# Design review of a minibinder against RsfS

The target was ribosomal silencing factor RsfS from Bacillota.

Target sequence: MDAGRVAQLAAQAVLEKKGIDPVILDLQGITLIADYFVIASGTSTVQVQAIAGRVEEILDAAGVELLHREGLEAARWVLLDYGAVVVHIFLEEERRFYDLERLWGDARRVAIESP

Starting binder sequence: STLRARARERAIELEEAHKRFARSSLLMSAERGFARLAARSAKSNLEITDSIGDSDIAILRNIERQLNTLSELAEIFQEAERIEAARQ

In silico complex, binder last:
Amino acid sequence: MDAGRVAQLAAQAVLEKKGIDPVILDLQGITLIADYFVIASGTSTVQVQAIAGRVEEILDAAGVELLHREGLEAARWVLLDYGAVVVHIFLEEERRFYDLERLWGDARRVAIESP
Amino acid sequence: STLRARARERAIELEEAHKRFARSSLLMSAERGFARLAARSAKSNLEITDSIGDSDIAILRNIERQLNTLSELAEIFQEAERIEAARQ
């Protein structure tokens, strides 16, 4: 599946669980870490876990393999590694602290398509 | 030495920086996961420099940008580690 479509599915899953301010960063041409980051936040650890779970459900149903998952238990920063797409679900305070969006602030913001 | 040789030297430097960044002892699981991602990409930078022709300056600029970003990220992770250690 196209990496841009994987990023869209992940962002839509975030919205389904009322994730806050999902963004898709297009990292192509900037770094080789990934083609896209999907970044969002939740207001509680329970919501962060629910958002991450929904992303996994949708991408698994689409046949997209999860390579690694980190941080789900503490749910302060959950990292879902799908290879070309990496999904970051933060508690709001943690999102502001790490500020990955500033580090790659020159990345194109991809508009999230409506369902 | 050529521009390609310089790009390869900086790509090696980036790989070594990723390895140092990925060292164990990070308290946060996602920090470790991110460091692993960054380290995974470092070999690809070396492969690109081995295959380049006359676009060496663009590749060199990109590798230097990656080094700068990694340096900033390492500082952020160090601060996060200090805060978490103080909280226990």

All structures and binding outcomes here were computed, and none was measured.

## Helix 2 and the target's Leu32 loop

The first candidate changed binder Gly33 to Ala, Ser41 to Glu and Ser44 to Thr. The predicted verdict was a greatly impaired binder. In the parent, the best design so far, Ser41 rested against target Leu32, Ser44 grazed it, and Gly33 brushed target Glu70 and Leu79. The candidate could not be placed reliably on the target. A charge beside the hydrophobic leucine may have been unwelcome, but no replacement was isolated.

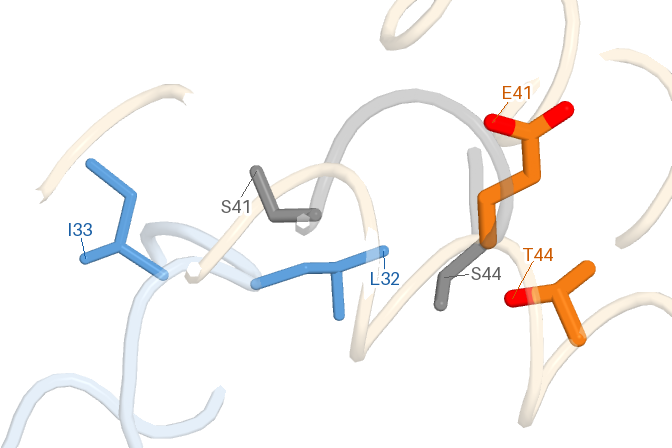
Binder Ser41 to Glu and Ser44 to Thr, overlaid on the parent's pose near target Leu32 and Ile33, with old side chains gray, new ones orange and target residues blue. Dashes in these pictures mark polar contacts in a single prediction; the text goes by what most predictions agree on, which may be fewer bonds.

The complex bearing binder Glu31 to Leu, Arg40 to Lys and Ile48 to Phe was predicted to be far looser than the parent's. Glu31 had touched target Trp77 and hydrogen-bonded to Tyr98, Arg40 had formed a salt bridge with target Asp81, and Ile48 had met target Leu32. No dependable arrangement emerged. Leucine cannot supply the glutamate's hydrogen bond, although any of the three replacements could have contributed.

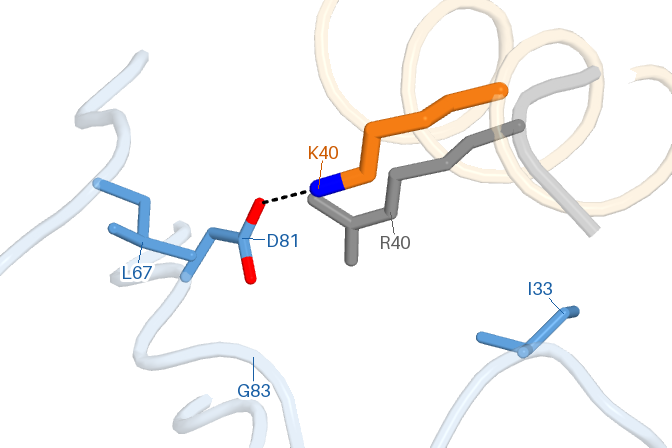
Binder Arg40 to Lys, with target Ile33, Leu67, Asp81 and Gly83.

For binder Ser41 to Asn, the consequence was improved predicted binding. Serine had simply rested against target Leu32, whereas asparagine kept that contact and added a hydrogen bond to the leucine's backbone. The longer, neutral amide probably reached a backbone group that the hydroxyl could not. Asn41 was carried forward in the new parent.

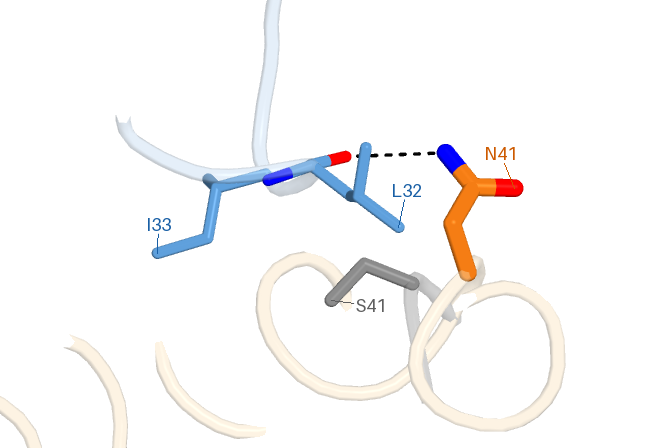
Binder Ser41 to Asn, with target Leu32 and Ile33.

## The hydrophobic center and its charged rim

Judged against the parent, binder Phe34 to Leu conferred greatly diminished predicted binding. The helix 2 phenylalanine had nestled among target Ile33, Phe37, Trp77, Leu79, His88 and Trp104. With leucine, the binder's placement became uncertain, suggesting that the smaller side chain filled this aromatic-rich pocket poorly in this sequence background.

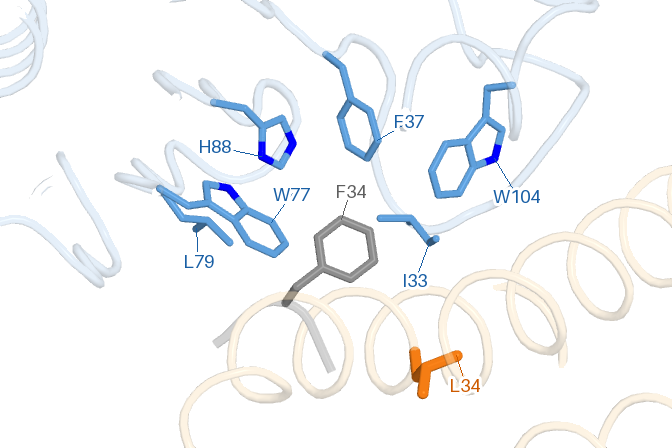
Binder Phe34 to Leu, overlaid on the parent's pose among target Ile33, Phe37, Trp77, Leu79, His88 and Trp104.

Binder Glu72 to Asp, on helix 3, amounted to a large downgrade in modelled binding. Contact with target Leu103 survived, but the salt bridge to target Arg102 disappeared. Aspartate carries the same charge on a side chain one carbon shorter, so reach was probably the problem. Target Ile33 also gained contact with binder Asn41 and lost it with binder Ala38.

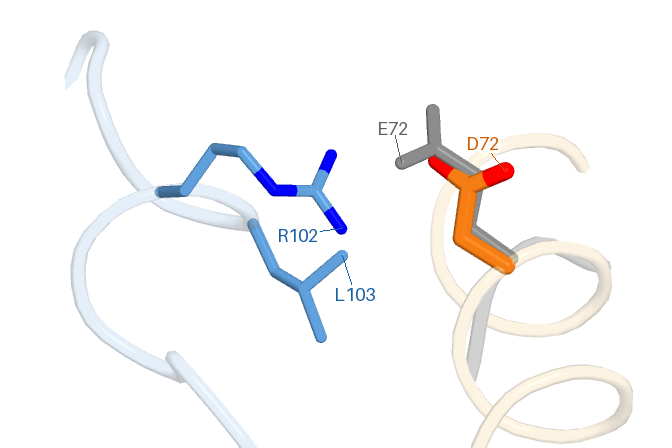
Binder Glu72 to Asp, with target Arg102 and Leu103.

The computed binding call for binder Phe77 to Val was a heavy loss. From helix 3, the phenylalanine had lain against target Trp77 and Tyr98, while the valine candidate yielded no trustworthy complex. A short, branched side chain probably could not span the distance to those rings, and valine is also less suited to a helix.

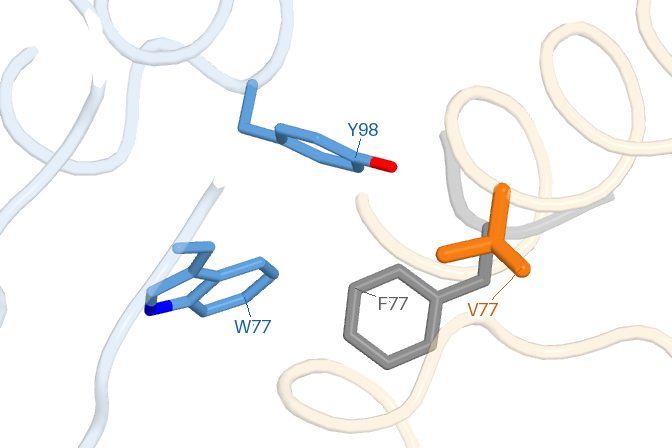
Binder Phe77 to Val, with target Trp77 and Tyr98.

Another candidate combined binder Ala30 to Lys, Ala38 to Ile and Ser44 to Phe on helix 2. The predicted verdict was a much poorer binder. Lys30 gave up alanine's contact with target Trp77 and formed a salt bridge with target Glu94, but also pressed against the positively charged target Arg76. Ile38 still met target Ile33, and Phe44 engaged target Leu32 more fully than serine had.

Elsewhere, binder Ser29 and Asn41 lost their hydrogen bonds to the backbones of target Gly71 and Leu32, respectively, while binder Arg32 paired with target Glu70. Charge repulsion and added bulk may have outweighed the new salt bridges.

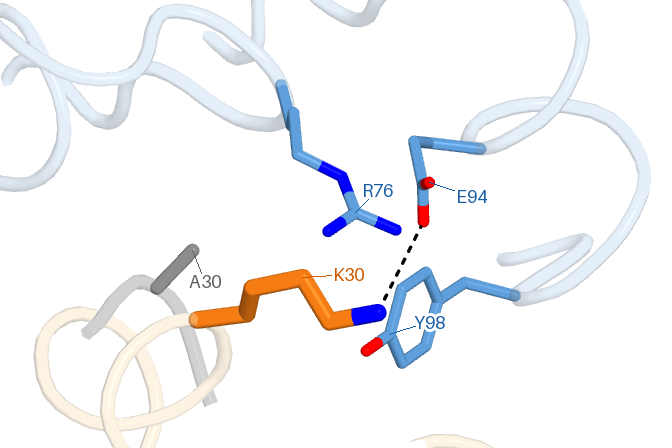
Binder Ala30 to Lys, with the parent overlaid on the new pose near target Arg76, Glu94 and Tyr98.

With binder Ser29 to Asp, Ala30 to Leu and Phe34 to Leu, the complex was expected to be much looser. Ser29 had hydrogen-bonded to target Glu70 and the Gly71 backbone, and Ala30 had sat against target Trp77. The new contacts could not be established. Aspartate might repel target Glu70, but Leu34 alone had already been damaging in this parent, leaving the other effects unclear.

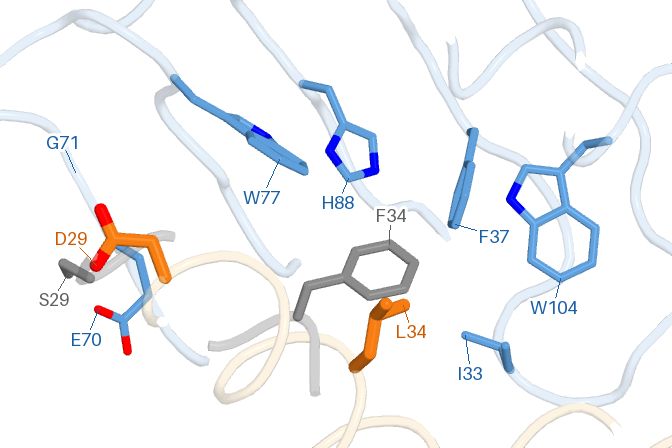
Binder Phe34 to Leu and Ser29 to Asp, with target residues including Phe37, Glu70, Gly71 and Trp77.

The consequence of binder Arg87 to Trp, at the end of helix 3, was far worse predicted binding. Arginine had sat near the like-charged target Arg76, and tryptophan removed that apparent repulsion without finding a lasting partner. Binder Asn41 and Gln66 even gained hydrogen bonds to the target. The contacts did not explain this result.

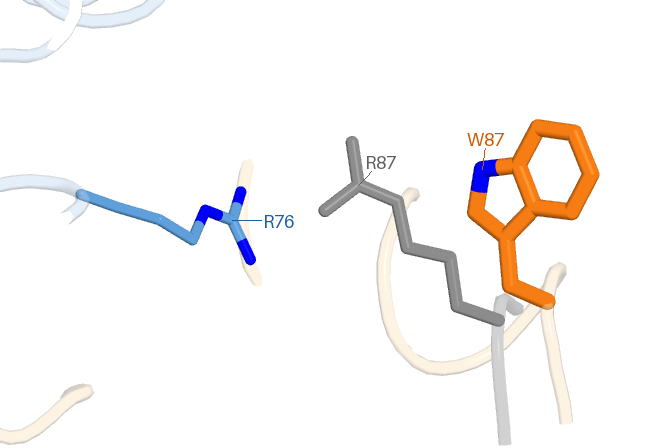
Binder Arg87 to Trp, with target Arg76.

Compared with the parent, binder Leu73 to Phe gave sharply diminished modelled binding. The helix 3 leucine had fitted against target Leu103, and phenylalanine left the binding geometry unresolved. A larger, rigid ring may have crowded this site despite preserving its hydrophobic character.

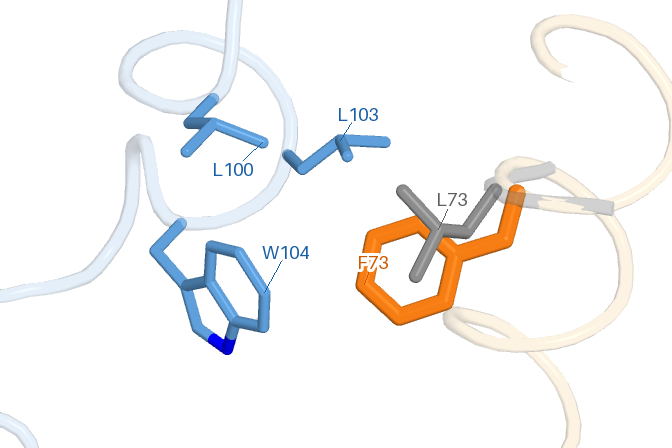
Binder Leu73 to Phe, with target Leu100, Leu103 and Trp104.

## Polar contacts along the target's strands and loop

Together, binder Met28 to Gln, Arg40 to Gln and Ser44 to Gly were a major downgrade in predicted binding. Met28, in the loop before helix 2, had leaned on target Arg76, Arg40 had paired with target Asp81, and Ser44 had skimmed target Leu32. No reliable complex was obtained. Glutamine cannot preserve a salt bridge and glycine tends to destabilize helices, so several causes were plausible.

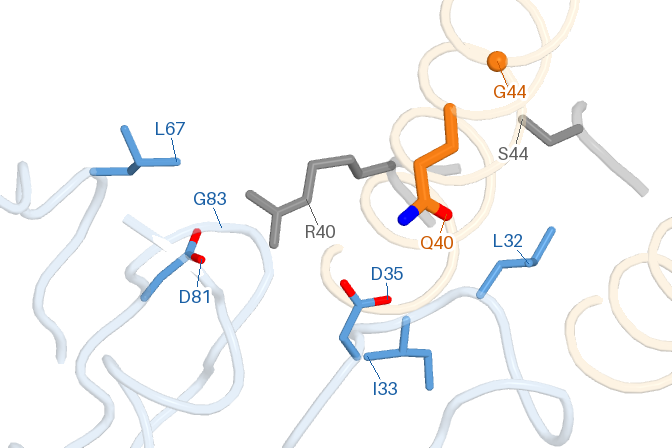
Binder Arg40 to Gln and Ser44 to Gly, overlaid on the parent's pose near target residues including Leu32, Ile33 and Asp81.

For binder Arg36 to His, on helix 2, the computed call was a large loss of binding. The salt bridge to target Glu70 gave way to contact with target His68 and a hydrogen bond to target Asp81. Histidine is shorter and usually neutral, and probably complemented these acidic strands less well than arginine.

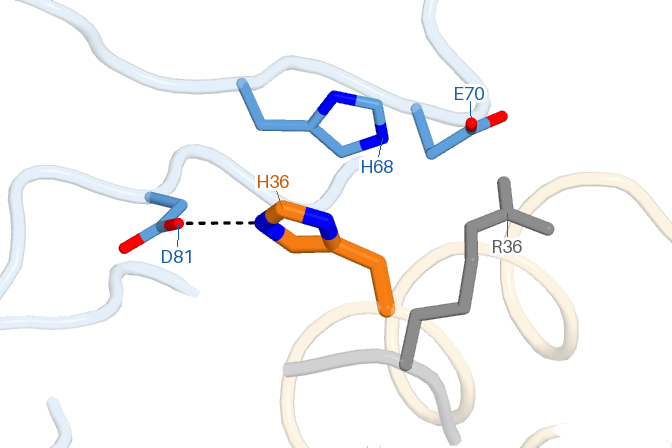
Binder Arg36 to His, with target His68, Glu70 and Asp81.

On helix 3, a candidate changed binder Gln66 to Glu, Leu73 to Tyr and Ile83 to Val. The predicted verdict was a severely impaired binder. Glu66 retained contact with target Thr31 and added hydrogen bonds to it and to the target's Leu32 backbone. Tyr73 reached target Leu100 as well as Leu103, but Val83 lost isoleucine's hold on target Phe97.

Binder Leu37 also shifted from target Leu79 and Asp81 toward Ile33, and binder Asn62 lost its bond to the target's Gly29 backbone. The lost Phe97 contact or another aromatic ring at binder position 73 may have cost more than the new bonds supplied.

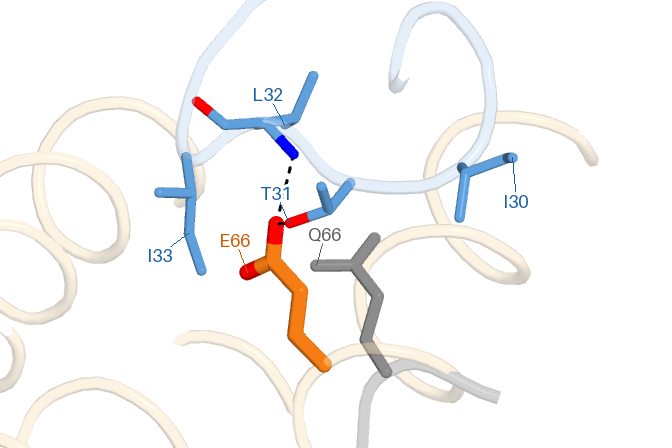
Binder Gln66 to Glu, with target Ile30, Thr31, Leu32 and Ile33.

## Packing from target Leu32 across to Tyr98

The complex carrying binder Phe21 to Leu, Phe34 to Leu and Ser44 to Met was predicted to be tighter than the parent's. Position 21, on helix 1, had no persistent target contact before or after. Leu34 kept only target Trp77 from phenylalanine's pocket and picked up target Leu100, while Met44 settled against target Leu32, which serine had only grazed. Binder Met28 gained target Trp77 and Tyr98, and binder Leu37 exchanged target Leu79, Asp81 and Val86 for Ile33.

Because Leu34 had been harmful alone, its effect evidently depended on its companions. Methionine's flexible hydrophobic chain, an internal adjustment around Leu21, or both may have supported a different fit. All three replacements joined Asn41 in the new parent.

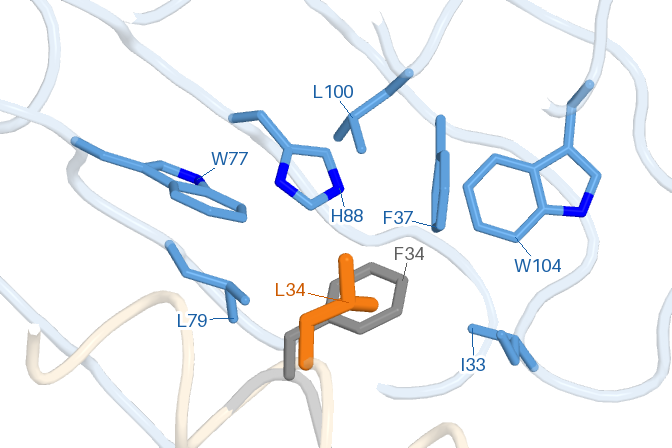
Binder Phe34 to Leu, with target residues including Ile33, Phe37, Trp77, Leu100 and Trp104.

For binder Asn41 to Ser, Met44 to Ser and Asp56 to Glu, the consequence was much worse predicted binding. Ser41 still touched target Leu32 and Ile33 but lacked the hydrogen bonds that Asn41 made in this parent to target Thr31 and the Leu32 backbone. Ser44 scarcely reached target Leu32, and binder loop position 56 had no stable target partner in either form. Binder Met28 also lost target Trp77 and Tyr98. A weaker grip on the Leu32 loop was the likeliest explanation, though the reversions were not separated.

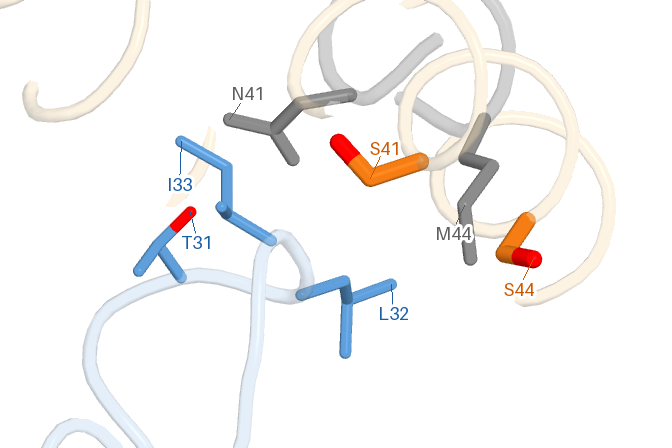
Binder Asn41 to Ser and Met44 to Ser, with target Thr31, Leu32 and Ile33.

Judged against the parent, binder Ala80 to Tyr on helix 3 conferred diminished predicted binding, a milder loss than the earlier ones. Tyrosine lay against target Phe97 and Tyr98, which alanine had hardly reached, and binder Leu37 regained its strand contacts. However, binder Leu34 lost target Leu100, and binder Arg36 lost its salt bridge to target Glu70. The added bulk may have improved local packing while displacing helix 2.

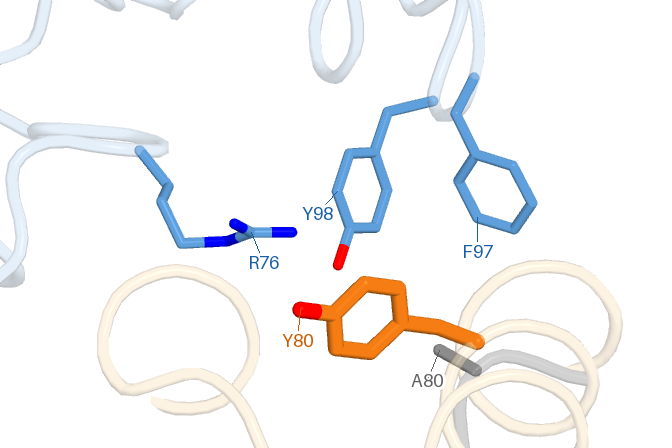
Binder Ala80 to Tyr, with target Arg76, Phe97 and Tyr98.

Binder Leu34 to Lys, Leu37 to Phe and Leu73 to Phe amounted to a steep downgrade in expected binding. Leu34 had met target Trp77 and Leu100, Leu37 target Ile33, and Leu73 target Leu103. The candidate found no convincing placement. Lysine probably suited the hydrophobic center poorly, and Phe73 had been harmful alone in an earlier parent, so the effect of Phe37 remained unknown.

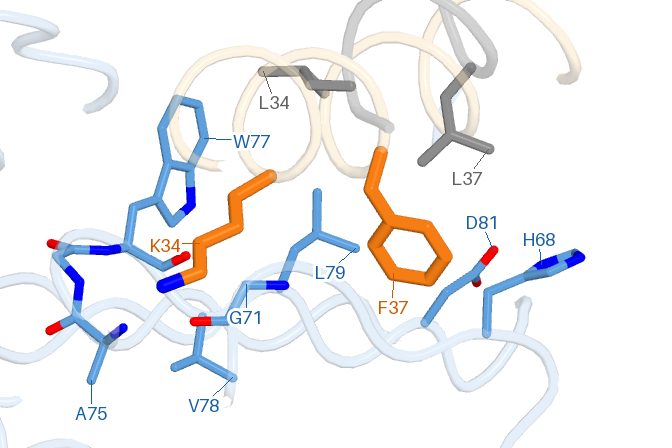
Binder Leu34 to Lys and Leu37 to Phe, overlaid on the parent's pose near target residues including His68, Trp77, Leu79 and Asp81.

## The whole interface

The best design carried binder Phe21 to Leu, Phe34 to Leu, Ser41 to Asn and Ser44 to Met. It was predicted to bind far better than the starting design, and its interface was modelled with confidence.

Final binder sequence: STLRARARERAIELEEAHKRLARSSLLMSAERGLARLAARNAKMNLEITDSIGDSDIAILRNIERQLNTLSELAEIFQEAERIEAARQ

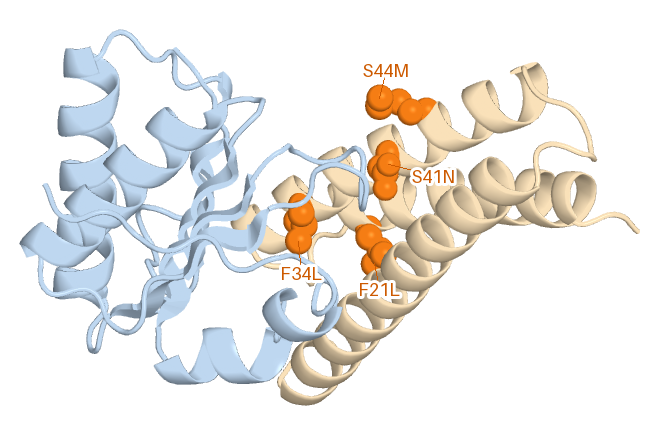
The final complex, with the target pale blue, the binder pale orange and side chains that differ from the start as orange spheres.

At the target's Leu32 loop, the predictions favored a neutral amide at binder position 41 that could hydrogen-bond to the backbone. Asn41 was the only improvement traced to a single replacement. Binder Met44 added hydrophobic contact nearby, but was favored only as part of a set with Leu21 and Leu34. Without those companions, position 34 fared much better as phenylalanine.

Across target Trp77, Phe97, Tyr98 and Leu103, the predictions favored closely fitted hydrophobic side chains on the binder: an aromatic ring at 77, leucine at 73 and a small residue at 80. At the rim, they favored long charged side chains, with binder Arg36 facing target Glu70 and binder Glu72 facing target Arg102. Binder Met28, Ser29, Ala30, Glu31, Leu37, Gln66 and Ile83 also lined the final interface, but were replaced only in groups, so their individual requirements remained open.

The predictions argued against shortening binder Glu72 or Phe77, exchanging Arg36 for histidine, and placing large rings at binder positions 73, 80 or 87. Less certainly, they disfavored new charges at binder positions 30, 34 and 41. Extra local contact often accompanied poorer predicted binding, and the favored design held the target's loop, hydrophobic center and charged rim together.